Shaping a minibinder against an ArcR family regulator

One threonine, set in a strand of the target, offers a binder two ways to form hydrogen bonds: through its backbone and through its hydroxyl. It belongs to an ArcR family transcription regulator from Natrialba taiwanensis, possibly a single domain of that protein.

Target sequence: MKSVQRAFDVIDALWKLDGAGPTELARTIDIPRSTAHVYLQTLASTEYVVGADGTYELSHSFLSMGSRLKYRNQLYQVSHRSLRVLTDETDEIVTLVIEEAGEAVFLHNETVQRRYRVA

Starting minibinder, 63 residues: EIFNFAGIEIDLDKATVEEYEHDGKTVTVYRLTVEFEGRERPAMLVTLDDDDRPILIIAHHPR

A model of the two together, with the target as the first chain:
Amino acid sequence: MKSVQRAFDVIDALWKLDGAGPTELARTIDIPRSTAHVYLQTLASTEYVVGADGTYELSHSFLSMGSRLKYRNQLYQVSHRSLRVLTDETDEIVTLVIEEAGEAVFLHNETVQRRYRVA
Amino acid sequence: EIFNFAGIEIDLDKATVEEYEHDGKTVTVYRLTVEFEGRERPAMLVTLDDDDRPILIIAHHPR
């Protein structure tokens, strides 16, 4: 869907420009100014873009999402120590479980072979 | 106290606690057993400093 791809092009441009108005955005991603303005107004109706006085920037909603992802990656990294300990002690399949939206999400257990092992 | 981790009851009062540092943060590991699929399973609950969203590590199948 081309409009979805363009919306993310706008988001990326707003990030790289540290905020922009329609004219600067249109120039940066090579689209008509009127088109840039429509995308900015549409995105500003969401929680992800904030507009004021003709300038649009990414909302702190992106900070919240990024912080969550970053933190879960660190926790995942430190949990590998415990995963190895428990595997060695029990000689069983050991699985990482997180809670998302009140549900248990069973993340992958240990990789099977060296050639696919990523961790 | 017993709390619920996505439907799995965890009794932290019965856990053996170990702490260590990772990149300037305290990692806390609670060694315990949990009831999972009708059986008691060895498990570890892992937390970082001020994060209230831990990871649970469960041993649950023989190989």

That threonine is Thr95. The binder's sixth strand pairs with the target from Ile93 to Val97, while its sheet covers the helical stretch from Gln74 to Thr90. Replacements are always in the binder, and every residue numbered above 63 is the target's. All structures and binding effects here are computed, not measured.

Is predicted binding impaired by changing valine 29 to asparagine, aspartate 51 to phenylalanine and proline 62 to histidine? The original residues only graze the target's Ser82, Leu75 and Glu92, respectively.

Result: Yes, impaired. Asn29 hydrogen-bonds to Ser82, but Phe51 finds no steady partner, and the binder's Met44 loses Leu86. A new hydrogen bond evidently need not improve the whole.

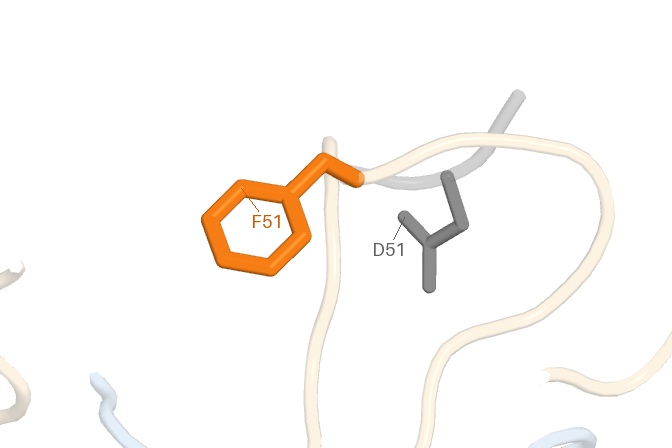
Aspartate 51 to phenylalanine, with the old binder laid onto the new pose, the old side chain gray and the new orange; target residues, blue elsewhere, are too distant to appear. In every panel, a dashed line is a polar contact in that particular model; the description keeps to bonds found in a majority of the models.

Is modelled binding worse or better with alanine 6 to phenylalanine, valine 27 to isoleucine and arginine 63 to methionine? Ala6 lies against Glu99, Glu103 and Ala104, its backbone hydrogen-bonding to Glu99. Val27 touches Val78, and Arg63 touches Glu92 and Ile93.

Result: Worse. Phe6 reaches Gly102 but loses the hydrogen bond, and Met63 lets go of Glu92. The ring may be too bulky for this loop.

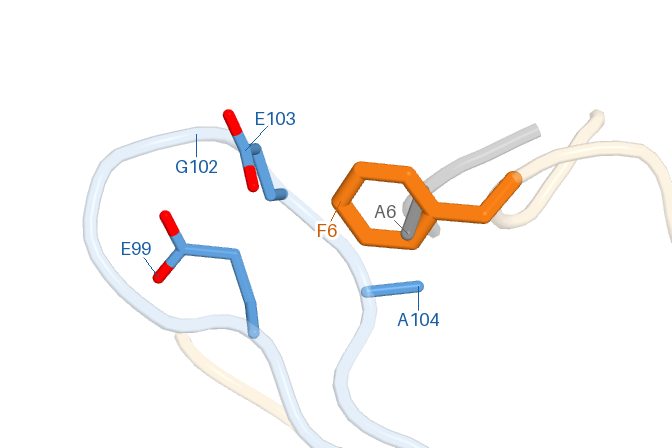
Alanine 6 to phenylalanine, beside target Glu99, Gly102, Glu103 and Ala104.

What is the expected net effect of phenylalanine 5 to methionine, proline 54 to valine and histidine 60 to tyrosine? Phe5 covers Val97, Ile98 and Glu99, Pro54 brushes Leu75, and His60 hydrogen-bonds to Ile93 and Thr95.

Result: Essentially none, and we keep the starting design. Met5 covers the same patch, while Tyr60 keeps the backbone pairing with Ile93 and reaches Phe106. Contacts lost by the binder's Ala6 and Ala59 may offset any gain.

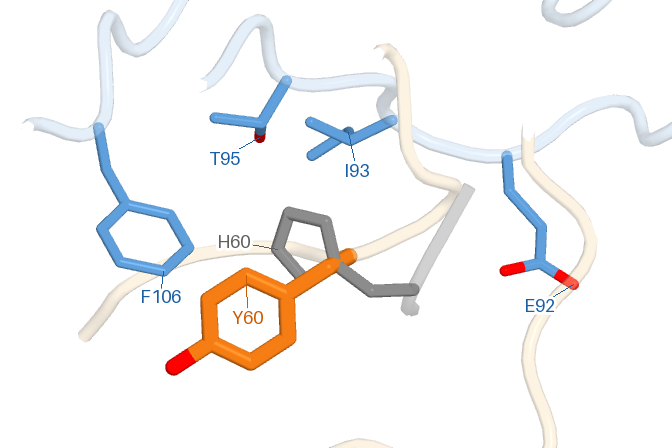
Histidine 60 to tyrosine, with target Glu92, Ile93, Thr95 and Phe106.

Should we predict gain, loss or no change from tyrosine 20 to serine, leucine 56 to alanine and alanine 59 to phenylalanine? Tyr20 hydrogen-bonds to the Val78 backbone and leans on Arg81. Leu56 pairs with Val97, and Ala59 nestles against Leu86, Thr90 and Glu92.

Result: A large loss, with no reliable model of the complex. A ring at 59 could crowd the helix and pry the paired strands apart, though either companion replacement might contribute.

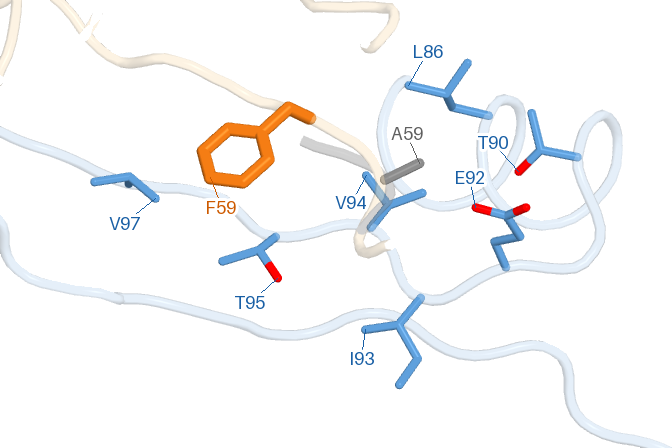
Alanine 59 to phenylalanine, near target Leu86, Thr90 and Glu92.

Are histidine 22 to tryptophan, phenylalanine 36 to lysine and isoleucine 55 to tryptophan deleterious to predicted binding? His22 rests on Val78, Phe36 on Phe106, and Ile55 among Leu75, Tyr76, Ser79, Leu96 and Ile98.

Result: Yes, deleterious. Both tryptophans reach additional target residues, but Lys36 gives up Phe106. Broader contact need not mean a better fit, and Trp55 may be too large where helix meets strand.

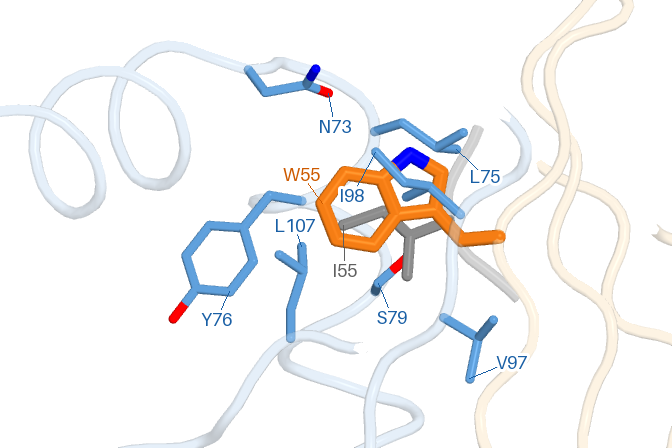
Isoleucine 55 to tryptophan, among target Asn73, Leu75, Tyr76, Ile98 and Leu107.

Do histidine 22 to leucine, methionine 44 to phenylalanine and isoleucine 55 to arginine impair computed binding? His22 and Ile55 sit as before, and Met44 spans Ser82, Val85 and Leu86.

Result: They do. Leu22 trades Val78 for Gln77, Phe44 loses Leu86, and Arg55 holds only Leu75. A long, charged side chain probably suits that largely nonpolar corner poorly.

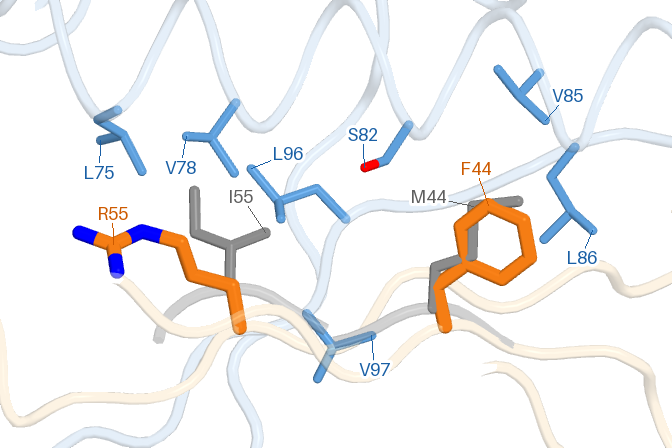
Isoleucine 55 to arginine and methionine 44 to phenylalanine, with target Leu75, Ser82, Val85 and Leu86.

Is binding predicted to be worse or better with arginine 31 to asparagine, leucine 48 to isoleucine and isoleucine 57 to tyrosine? Arg31 forms a salt bridge with Glu89, Leu48 touches Gln74 and Leu75, and Ile57 meets Ser79, Ser82 and Leu83.

Result: Far worse. The salt bridge disappears and Ile48 loses Gln74. Tyr57 hydrogen-bonds to Ser79 and reaches Val94 and Leu96, but its bulk may strain the groove between the target's helix and strand.

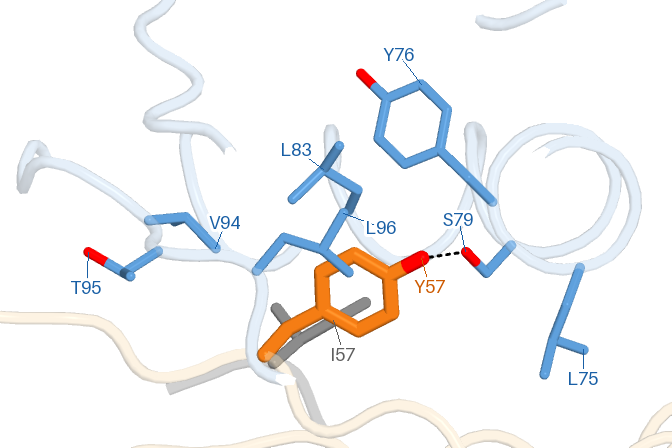
Isoleucine 57 to tyrosine, with target Ser79, Leu83, Val94 and Leu96.

What net effect is computed for glutamate 18 to methionine, histidine 22 to asparagine and leucine 56 to serine? Glu18 has no steady partner, His22 touches Val78, and Leu56 pairs with Val97.

Result: A large net loss, leaving the binder's placement uncertain. Serine can make the same backbone bonds as leucine, so perhaps the leucine side chain helps hold this strand in position.

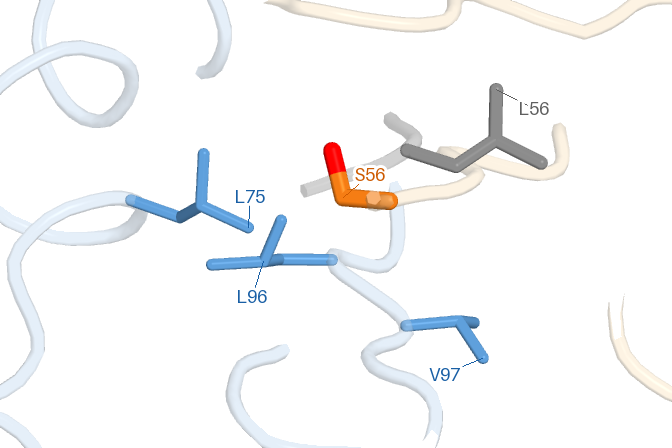
Leucine 56 to serine, near target Leu75, Leu96 and Val97.

Gain, loss or no change in modelled binding from leucine 48 to alanine, isoleucine 57 to valine and alanine 59 to tryptophan? Their present partners run along the helix, from Gln74 and Leu75 through Leu83 to Thr90.

Result: A heavy loss, and no dependable binding arrangement emerges. Two side chains shrink while another swells, plausibly leaving gaps at one end and crowding at the other.

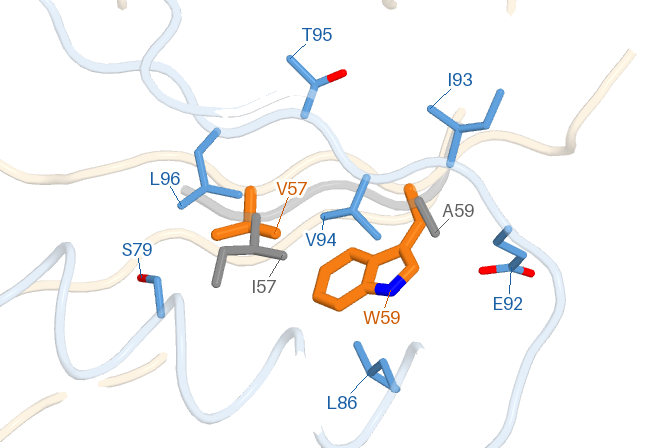
Isoleucine 57 to valine and alanine 59 to tryptophan, with target Ser79, Leu86, Glu92 and Val94.

Is it deleterious, in the prediction, to change tyrosine 20 to arginine, isoleucine 55 to alanine and isoleucine 57 to leucine? Tyr20 engages Val78 and Arg81, Ile55 fills the corner by Leu75 and Ile98, and Ile57 faces Ser79, Ser82 and Leu83.

Result: No, it is advantageous, and this candidate becomes the best design so far. Arg20 keeps the hydrogen bond to Val78, and Ala55 touches just Leu75 and Leu96. Leu57 keeps Ser82 and Leu83 and adds Val94 and Leu96. Less bulk at 55 may let leucine settle across the groove, though the three replacements share the credit.

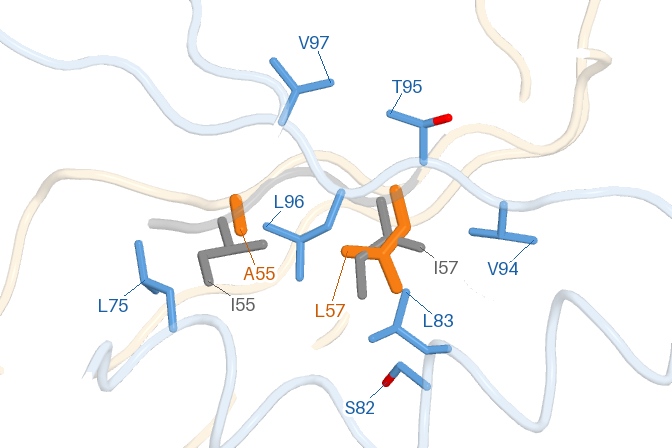
Isoleucine 57 to leucine and isoleucine 55 to alanine, with target Leu75, Leu83, Val94 and Leu96.

Building on that design, is expected binding impaired by leucine 56 to isoleucine, leucine 57 to lysine and isoleucine 58 to valine? Leu56 and Ile58 pair with Val97 and Thr95, flanking Leu57 in its groove.

Result: Yes, severely, and the complex cannot be modelled with confidence. The other changes are conservative, so suspicion falls on placing lysine's charge among Leu83, Val94 and Leu96.

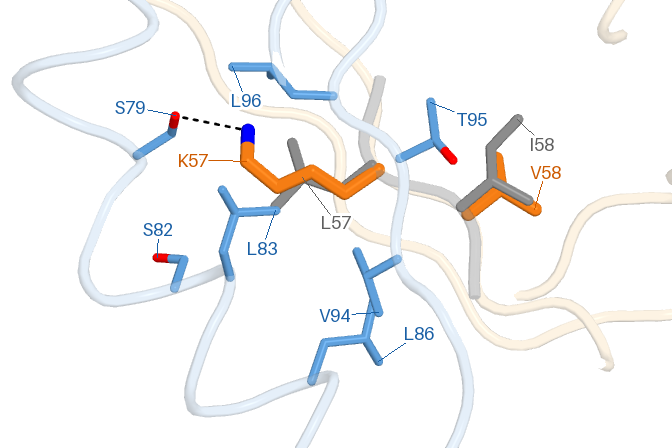
Leucine 57 to lysine and isoleucine 58 to valine, with target Leu83, Val94, Thr95 and Leu96.

Does binding look worse or better in the model with arginine 20 to glutamate, valine 46 to isoleucine and alanine 55 to valine? Arg20 hydrogen-bonds to Val78, Val46 skims the helix, and Ala55 touches Leu75 and Leu96.

Result: Worse. Glu20 loses the hydrogen bond, Ile46 presses on Ser79, and Val55 finds no new partner. The binder's Leu57 loses Val94, perhaps lifted by the added bulk nearby.

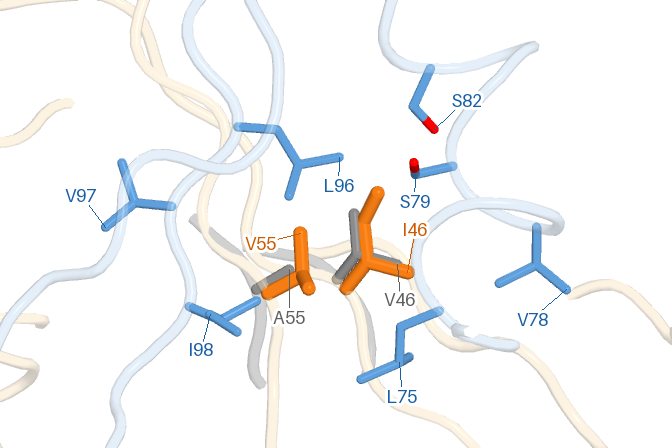
Alanine 55 to valine and valine 46 to isoleucine, with target Leu75, Ser79 and Leu96.

What is the predicted net effect of phenylalanine 5 to histidine, leucine 48 to methionine and alanine 55 to isoleucine? Phe5 covers Val97 to Glu99, Leu48 touches Gln74, and Ala55 meets Leu75 and Leu96.

Result: A large net loss. Met48 spreads along the helix and Ile55 recovers its original contacts, but His5 disengages and the binder's Ala6 loses Glu99 and Ala104. A polar ring may serve this patch poorly.

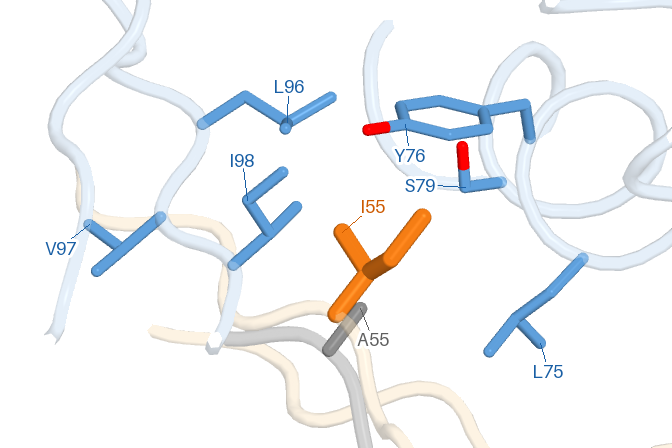
Alanine 55 to isoleucine, among target Leu75, Tyr76, Ser79, Leu96 and Ile98.

Gain, loss or no change in computed binding from phenylalanine 5 to leucine, methionine 44 to lysine and proline 54 to lysine? Phe5 covers its strand patch, Met44 spans Ser82, Val85 and Leu86, and Pro54 makes only glancing contact.

Result: No appreciable change, so the best design so far stands. All three new residues touch the target only lightly. The binder's Arg53 picks up Gln74 and Leu75, which may compensate.

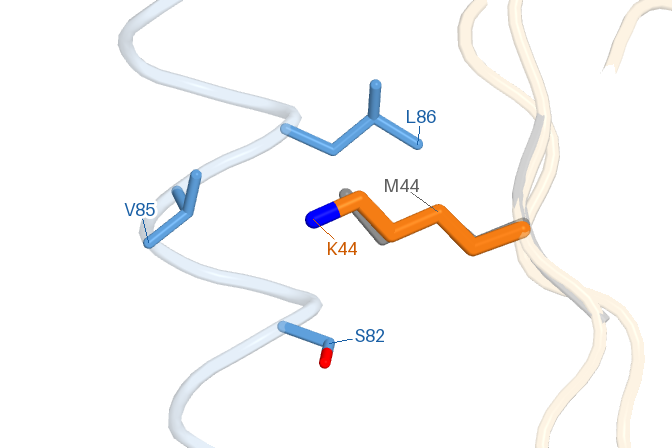
Methionine 44 to lysine, over target Ser82, Val85 and Leu86.

Are arginine 41 to glutamate, alanine 55 to leucine and proline 62 to glutamine expected to be deleterious? Arg41 forms a salt bridge with Glu92, Ala55 touches Leu75 and Leu96, and Pro62 rests on Ile93.

Result: Yes. Gln62 keeps Ile93 and Leu55 adds Ser79 and Ile98, but the salt bridge is gone. Repulsion from Glu92, crowding at 55, or both could explain the decline.

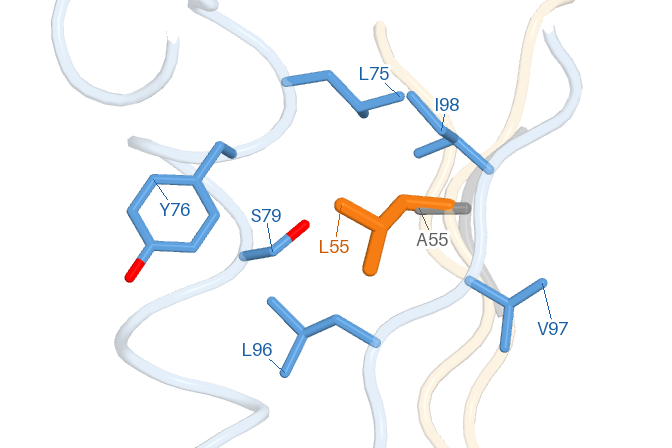
Alanine 55 to leucine, among target Leu75, Ser79, Leu96 and Ile98.

Is modelled binding impaired by alanine 6 to valine, glutamate 19 to threonine and histidine 61 to proline? Ala6 touches Ala104 and hydrogen-bonds to Glu99, while the other two currently lack steady partners.

Result: Not at all; it is enhanced, and we carry all three forward. Val6 lies against Glu99 and Ala104 without the hydrogen bond, and the binder's His60 now presses on Ile93. Thr19 stays clear of the target and Pro61 only brushes Glu92. Valine may fit more snugly, or proline may stiffen the strand's end.

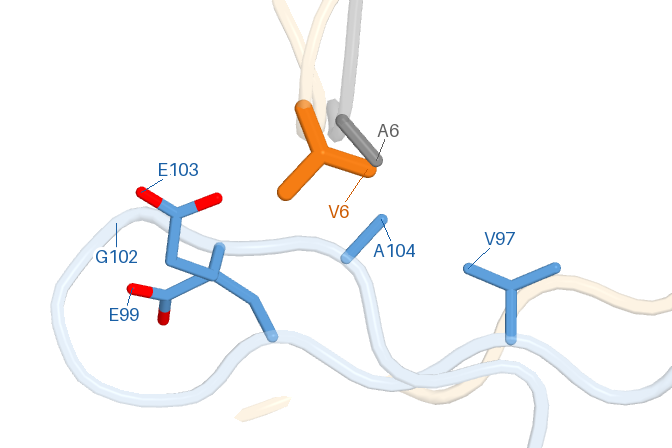
Alanine 6 to valine, beside target Val97, Glu99 and Ala104.

Is predicted binding worse or better with lysine 25 to asparagine, arginine 41 to asparagine and isoleucine 58 to lysine? Lys25 and Arg41 now just skim Gln74 and Glu92, and Ile58 pairs with Thr95.

Result: Worse. Neither asparagine holds a partner, while Lys58 keeps the backbone pairing. Such small contact changes do not readily explain the decline.

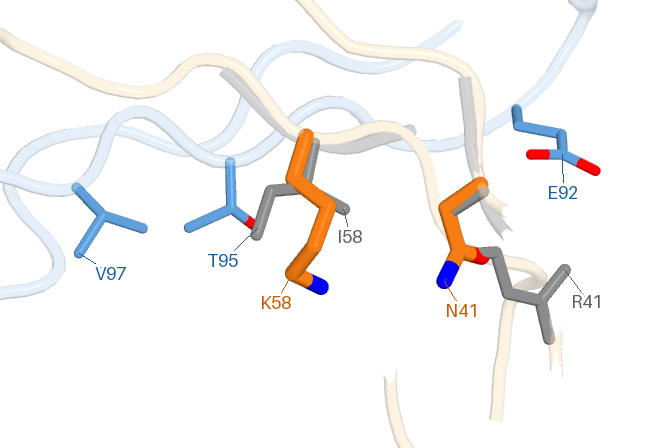
Isoleucine 58 to lysine and arginine 41 to asparagine, with target Glu92, Thr95 and Val97.

What net effect should we expect from valine 46 to alanine, arginine 53 to leucine and leucine 57 to lysine? Val46 grazes the helix, Arg53 forms a salt bridge with Glu99, and Leu57 occupies the groove.

Result: A steep net loss, with no trustworthy placement of the binder. Lysine at 57 does this with different companions, strengthening the inference that the groove rejects charge.

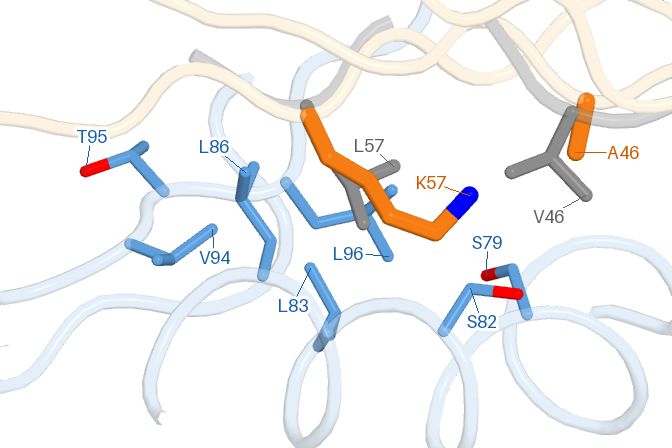
Leucine 57 to lysine and valine 46 to alanine, with target Ser79, Leu83, Val94 and Leu96.

Gain, loss or no change in the prediction from valine 6 to asparagine, alanine 59 to phenylalanine and histidine 60 to threonine? Val6 touches Glu99 and Ala104, Ala59 sits against Leu86 and Thr90, and His60 bonds to Ile93 and Thr95.

Result: A large loss. Asn6 keeps only Ala104, Phe59 touches Glu92 instead of the helix, and Thr60 disengages. A ring at 59 may again be forcing this end of the strand away.

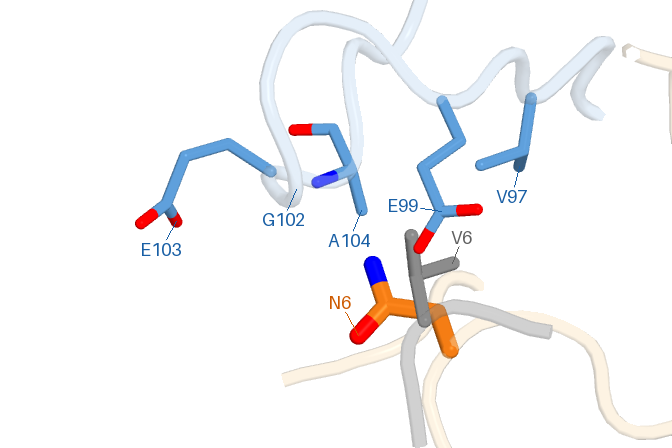
Valine 6 to asparagine, near target Glu99, Glu103 and Ala104.

The best design overall therefore combines Val6, Thr19, Arg20, Ala55, Leu57 and Pro61. It is predicted to bind far better than the starting design, with a confidently modelled interface.

Its sequence: EIFNFVGIEIDLDKATVETREHDGKTVTVYRLTVEFEGRERPAMLVTLDDDDRPALLIAHPPR

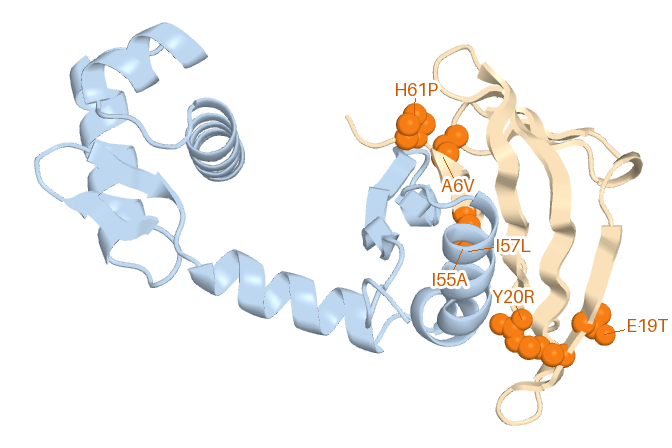
The final complex, with the target pale blue, the binder pale orange and the changed side chains as orange spheres.

So what does this target want? Every candidate changes several residues, so preferences at single positions remain inferences. The predictions favor a binder strand whose positions 56, 58 and 60 pair with the target's Val97, Thr95 and Ile93, with leucine retained at 56. Between these, they favor leucine at 57 in the groove formed by Leu83, Val94 and Leu96, flanked by small alanines at 55 and 59.

Around that strand, the favored binder has a nonpolar residue at 5, valine at 6, histidine at 22 against Val78, and arginines reaching the Val78 backbone from 20, Glu89 from 31 and Glu99 from 53. Positions 44 and 54 appear more forgiving. The predictions argue against charge at 57, aromatic rings at 57 or 59, and enlarging 55 merely to touch more of the target.